# Substitutions in a minibinder against a FecR domain protein

The binder covered a surface of strands and adjoining loops near the C-terminus of the target sequence, a FecR protein domain-containing protein from Betaproteobacteria. This surface offered exposed strand backbone and hydrophobic side chains bordered by polar and charged ones.

Target sequence: MKITWLGRLSCSAILGLAFSSPVVAQASAAGATAQVWVAQVKVSRGIVRIERGGQRFPSPVGARLKVGDAVITEANGSVGLMFADNSTLSMGPAGEVQLKTFNYDPTTYLGAFDAFVKQGTVSLQAGNLAQGAPDSVKISTPQAEVKGNARQFMVNVEENK

Starting binder, 80 residues: SKYDLEVIADLSAAPLTLEEYKEKAEAVREYFERVKNVEGIEVEEREDGIFSIKFLPAKSEKEKEERQKILEELLEIISQ

Here is the predicted structure of the unmutated complex.
Amino acid sequence: MKITWLGRLSCSAILGLAFSSPVVAQASAAGATAQVWVAQVKVSRGIVRIERGGQRFPSPVGARLKVGDAVITEANGSVGLMFADNSTLSMGPAGEVQLKTFNYDPTTYLGAFDAFVKQGTVSLQAGNLAQGAPDSVKISTPQAEVKGNARQFMVNVEENK
Amino acid sequence: SKYDLEVIADLSAAPLTLEEYKEKAEAVREYFERVKNVEGIEVEEREDGIFSIKFLPAKSEKEKEERQKILEELLEIISQ
């Protein structure tokens, strides 16, 4: 029978499966400043890697991310990330996203979020930062900035020829 | 590929009342009618409440700034 391609991201269904999250533990730790991570991998399919400081790491479910990290999916890869403000970012195959900025105060909902999508298909579901600091939430691409005024959006970025 | 960026917004993903949804969707449709003839931009409602805007590669910094403004105006309509 006909399969309608609605542009559905497998990551949205995947993110619904894994919400018992250690992200809460990040907020509660006495050594919160010693644990400088901002997001966690909630879904990882195919080949997904993290690049940090010029080094490559695997990206299994539970892997943690720091500001400055890049996440890369191969042609068979996809990944779902949850940030400390409960925003989620999903990326389809053959993508690359860099975590440029993330800071978040869970008491005030103030902070900033900037993810740079070099290429690929990325969907963002807004979290608490979009309510407390909407002007400071964005997805950047080589072509434009997409500010987090919207609740959810997806970008398809083609790396320059 | 002709386009180097596509942004897709899905109003059905927002927690809107039916009246808010209709109002926002109509505002986007009116906005698309206003910008549909801008060079290097293509707009489309793929399905009810799912809106797409695509950009050809910008030829100048002025064109890049114009496209950025159009995208920001669209997203402002959707987020309100």

All structures and binding effects here were computed, so experiments might disagree. Each mutant was built on the current lead, the best binder up to that point.

## 1. Lys2→Pro

Lys2, in the binder's first strand, had no lasting contact with the target. Swapped into the current lead, proline did not appreciably alter predicted binding. It made no lasting contact either, and the substitution was set aside.

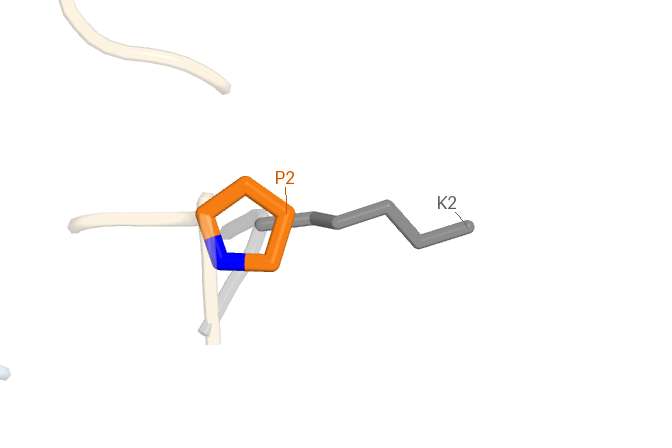
Lys2→Pro, with the old side chain gray and the new one orange; target residues, blue in other close-ups, were too distant to draw. In every panel, a dashed line is a polar contact in that particular model; the discussion ignores those that don't recur across predictions.

## 2. Leu75→Met

Leu75, in the binder's second helix, rested against target Val146. When methionine was introduced, predicted binding improved, and the mutant became the current lead. Met75 touched both Val146 and Phe153 of the target, although binder Leu71 lost its contact with Val146. The longer, flexible side chain probably covered this hydrophobic patch better.

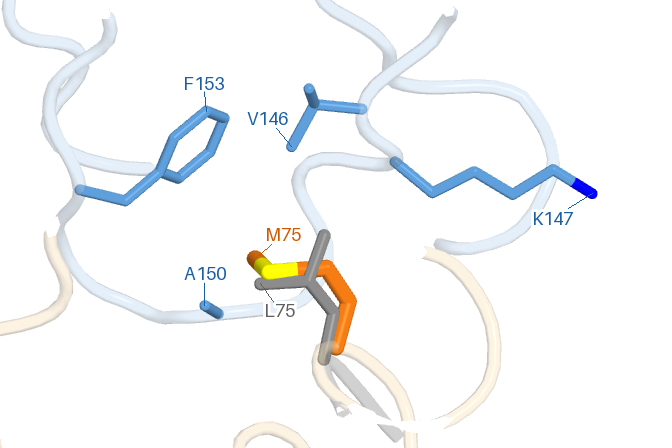
Leu75→Met beside target Val146, Lys147, Ala150 and Phe153.

## 3. Ile8→Pro

Ile8, in the binder's first strand, lay against target Met154, and their backbones were hydrogen bonded. The proline mutant was predicted to bind worse and was dropped. The binder adopted a different pose, with Pro8 against target Met82. Proline lacks a backbone amide hydrogen and fits strands poorly, so it probably disrupted the pairing.

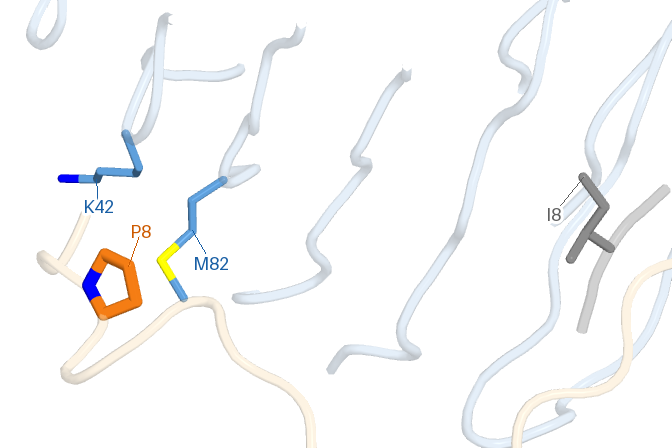
Ile8→Pro near target Lys42 and Met82, with the old binder laid onto the new pose.

## 4. Pro15→Asn

Pro15, in a binder loop, leaned on target Arg151. Asparagine raised predicted affinity and was carried forward. Asn15 only grazed Arg151, so the contacts did not explain the gain.

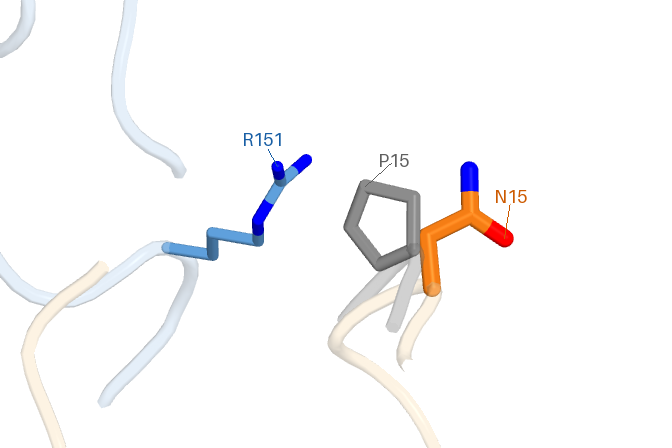
Pro15→Asn beside target Arg151.

## 5. Glu76→Ile

Glu76, in the binder's second helix, did not consistently touch the target. Placing isoleucine there had no clear effect on computed binding, and the current lead stayed. Ile76 also found no partner. The backbone of binder Asn15 gained a hydrogen bond to target Arg151, without evident benefit.

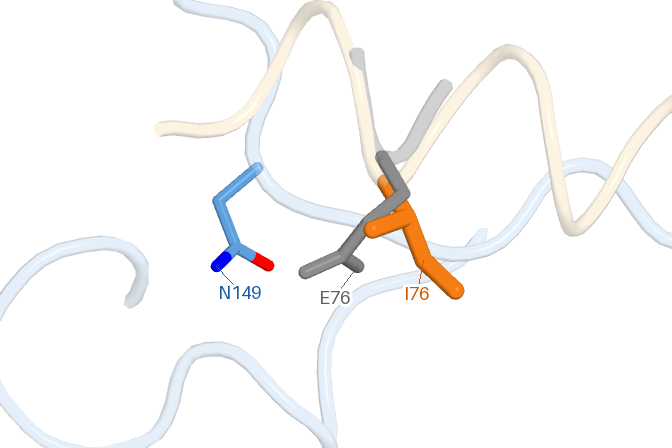
Glu76→Ile near target Asn149.

## 6. Tyr3→His and Asp4→Pro

In the binder's first strand, Tyr3 brushed target Glu158. Asp4 paired with the Glu158 backbone and hydrogen bonded to target Gln143 and Asn160. When both substitutions were introduced, predicted binding was greatly weakened, and neither was kept.

His3 reached target Pro142, Gln143, Val157 and Glu158, while Pro4 kept the Glu158 pairing but lost Gln143 and Asn160. Among other shifts, binder Lys54 gained a salt bridge to Glu158, and binder Ile78 left target Ala150. Proline may have strained the strand, but its effect could not be separated from that of histidine.

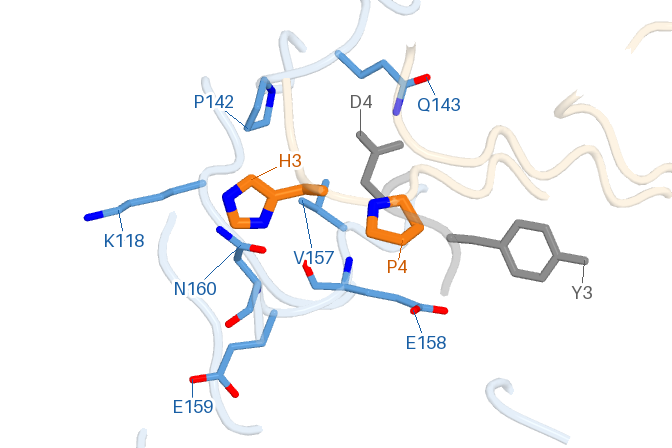
Tyr3→His and Asp4→Pro near target Pro142, Gln143, Val157 and Glu158, with the old binder laid onto the new pose.

## 7. Glu6→Asn

Glu6, in the binder's first strand, hydrogen bonded to target Asn156 through both backbone and side chain. The asparagine mutant was predicted to bind far worse and was discarded. Asn6 kept only the backbone pairing, although binder Ser1, Val7 and Asn15 gained contacts. Its shorter reach or missing negative charge may have been responsible.

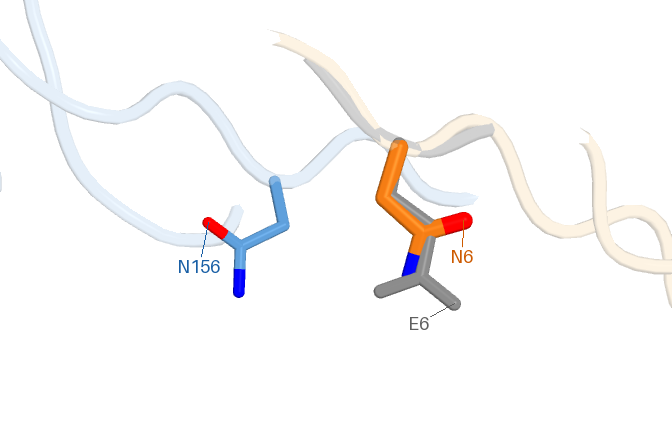
Glu6→Asn beside target Asn156.

## 8. Tyr3→Phe and Gln68→Lys

Binder Tyr3 lightly touched target Glu158, while Gln68, in the second helix, lay against target Glu145 and hydrogen bonded to its backbone. Together the substitutions sharply lowered predicted affinity and were dropped. Phe3 only skimmed target Asn156 and Glu158, and Lys68 held no stable contact. Losing the glutamine's hold on the target strand was a plausible cause, though neither change was tested alone.

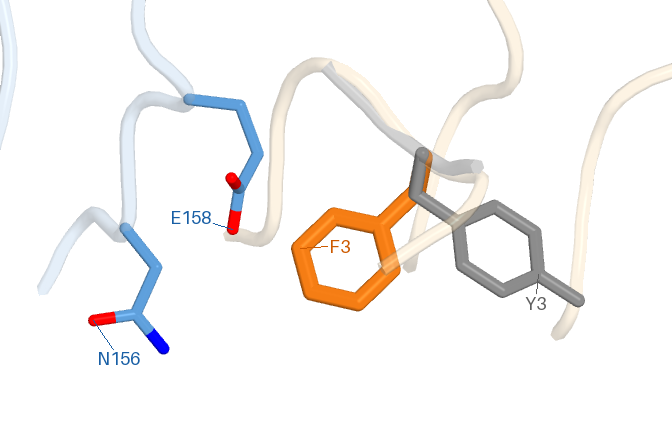
Tyr3→Phe near target Asn156 and Glu158.

## 9. Met75→Leu

Met75, in the binder's second helix, spanned target Val146 and Phe153. Swapped back into the current lead, leucine impaired predicted binding, so methionine stayed. Leu75 reached only Val146, supporting the idea that methionine's advantage came from Phe153.

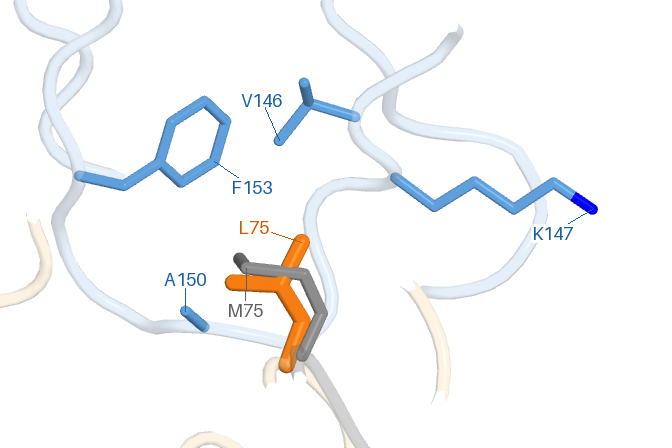
Met75→Leu beside target Val146, Lys147, Ala150 and Phe153.

## 10. Asp4→Ser

Asp4, in the binder's first strand, contacted target Gln143, Glu158 and Asn160. With serine introduced, modelled binding improved, and this mutant became the current lead.

Ser4 gave up Gln143 but kept the Glu158 pairing and the Asn160 hydrogen bond. Binder Lys2 now paired with the Asn160 backbone and formed a salt bridge with target Glu159. Removing a negative charge near these glutamates may have let the strand pair further along. Binder Glu6 lost its side-chain bond to target Asn156, suggesting that this bond alone did not explain the Glu6→Asn result.

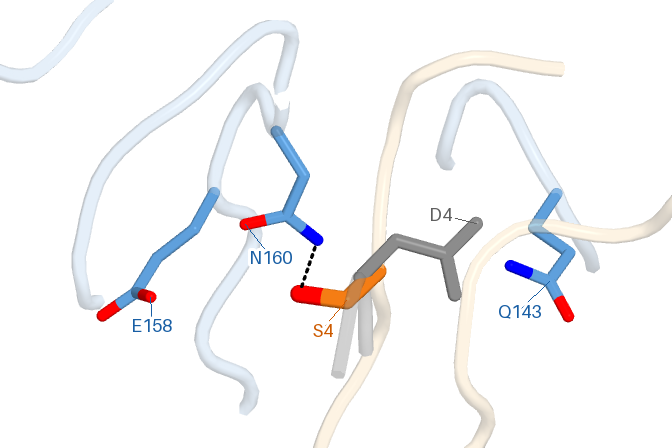
Asp4→Ser beside target Gln143, Glu158 and Asn160.

## 11. Glu72→Asp and Leu74→Phe

Neither Glu72 nor Leu74, in the binder's second helix, had a persistent target contact. The double mutant was predicted to bind better, and both substitutions were carried forward.

Asp72 formed a salt bridge with target Lys147, while Phe74 stayed out of the interface. Binder Ile78 and Gln80 gained contacts with target Ala150 and Asn149, respectively, while binder Ile8 stopped packing against target Met154 and binder Ser79 lost its bond to Ala150. The salt bridge may have helped, but so might repacking of the helix around Phe74.

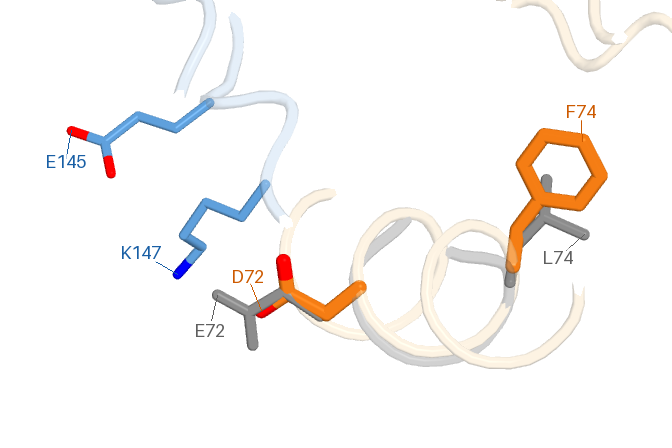
Glu72→Asp and Leu74→Phe near target Glu145 and Lys147.

## 12. Val7→Asp and Gln68→Asn

Val7, in the binder's first strand, grazed target Val146, Phe153 and Met154. Binder Gln68 rested on target Ala144 and Glu145, bonding to the latter's backbone. The substitutions greatly lowered computed affinity and were not kept.

The pose changed: Asp7 had no regular partner, and Asn68 met target Gly54, Gln55 and Arg56. A charge beside the hydrophobic patch, the shorter side chain at 68, or both may have disfavored the original site.

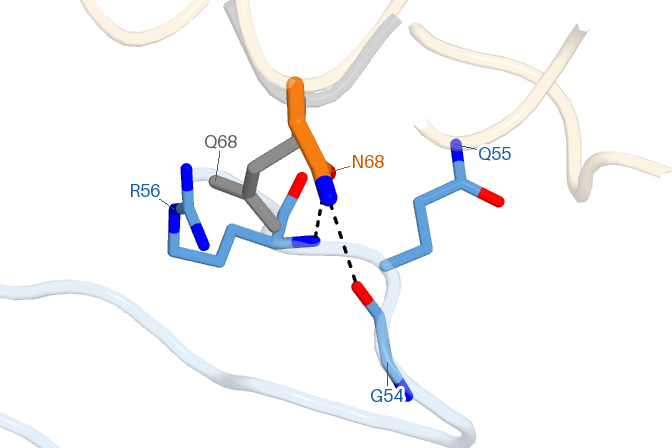
Gln68→Asn near target Gly54, Gln55 and Arg56, with the old binder laid onto the new pose.

## 13. Gln68→Asn and Ser79→His

Binder Gln68 engaged target Ala144 and Glu145, and Ser79, in the binder's terminal loop, hydrogen bonded to target Asn149. Placed in the current lead, the pair impaired predicted binding and was dropped.

Asn68 kept only Ala144, while His79 lay against Asn149 and bonded to its backbone. Binder Gln80 lost its bond to Asn149. Asparagine was probably too short to reach the Glu145 backbone, although histidine could have shared the cost.

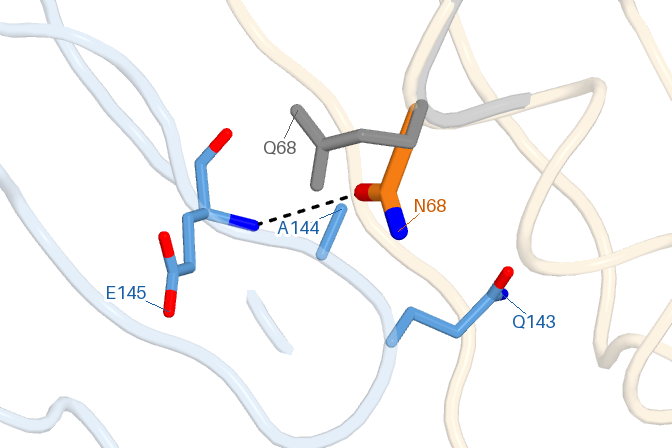
Gln68→Asn near target Gln143, Ala144 and Glu145, with the old binder laid onto the new pose.

## 14. Ala13→His

Ala13, in a binder loop, made glancing contact with target Arg151 and Gln152. When histidine was introduced, predicted binding was essentially unchanged, and alanine stayed. His13 merely brushed Gln152, suggesting a peripheral position.

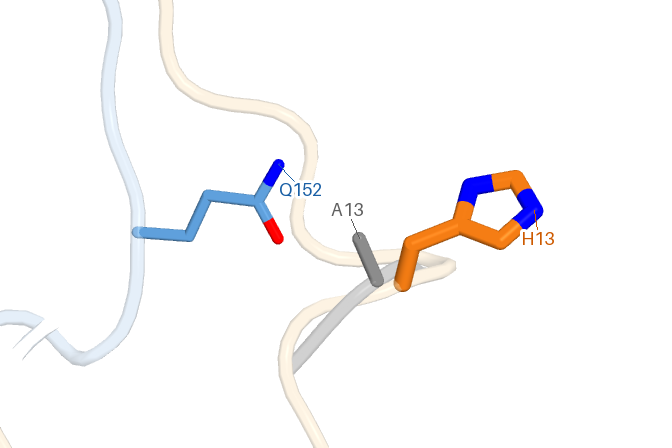
Ala13→His near target Gln152.

## 15. Tyr3→Ile and Ala14→Leu

Tyr3, in the binder's first strand, now lay against target Pro142, Val157 and Glu159, with its backbone bonded to Gln143. Binder loop residue Ala14 just reached target Arg151. The double mutant was predicted to bind about equally well and was not adopted.

Ile3 retained only Pro142 and Gln143, while Leu14 settled against target Arg151 and Gln152. Binder Leu56, Pro57 and Arg67 lost contacts, and Leu5 gained one. Gains and losses may have cancelled, or neither mattered much.

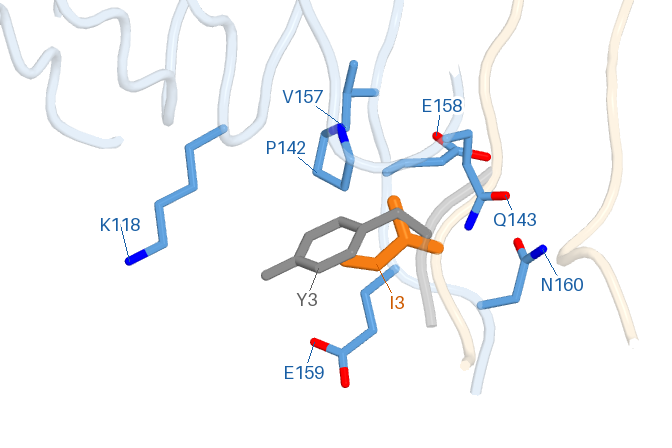
Tyr3→Ile near target Pro142, Gln143, Val157 and Glu159.

## The resulting design

The best design was mutant 11, carrying Asp4→Ser, Pro15→Asn, Glu72→Asp, Leu74→Phe and Leu75→Met. It was predicted to bind far better than the starting binder, and its interface was modelled with confidence.

Final sequence: SKYSLEVIADLSAANLTLEEYKEKAEAVREYFERVKNVEGIEVEEREDGIFSIKFLPAKSEKEKEERQKILDEFMEIISQ

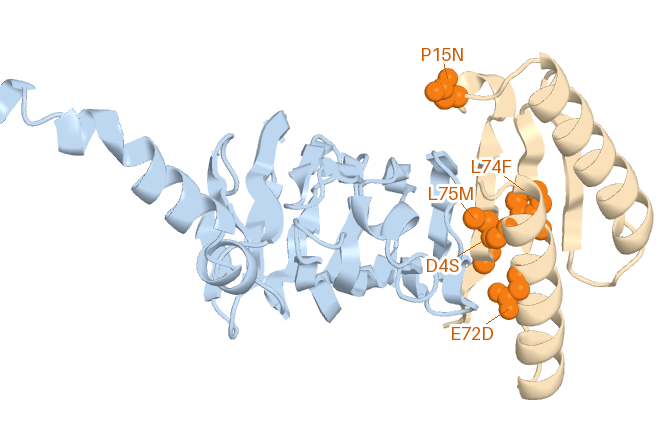
The final complex, with the target pale blue, the binder pale orange and the side chains that differ from the start as orange spheres.

## What this target wants from a binder

The predictions favored a strand and a helix working together. On the strand, binder positions 2, 4, 6 and 8 paired with the backbones of target Asn160, Glu158, Asn156 and Met154. Small, neutral serine was preferred to aspartate at 4, glutamate to asparagine at 6, and strand-forming isoleucine to proline at 8.

On the helix, they favored a long hydrophobic side chain at 75, reaching target Val146 and Phe153, and apparently glutamine at 68, reaching the target Glu145 backbone. Aspartate at 72, facing target Lys147, and phenylalanine at 74 were supported only as a pair. In the binder loop, asparagine was preferred to proline at 15 for unclear reasons.

The predictions argued against proline at 8 and shorter side chains at 6 or 75. Proline at 4, aspartate at 7 and replacement of Gln68 also looked best avoided, though each was seen only alongside another substitution.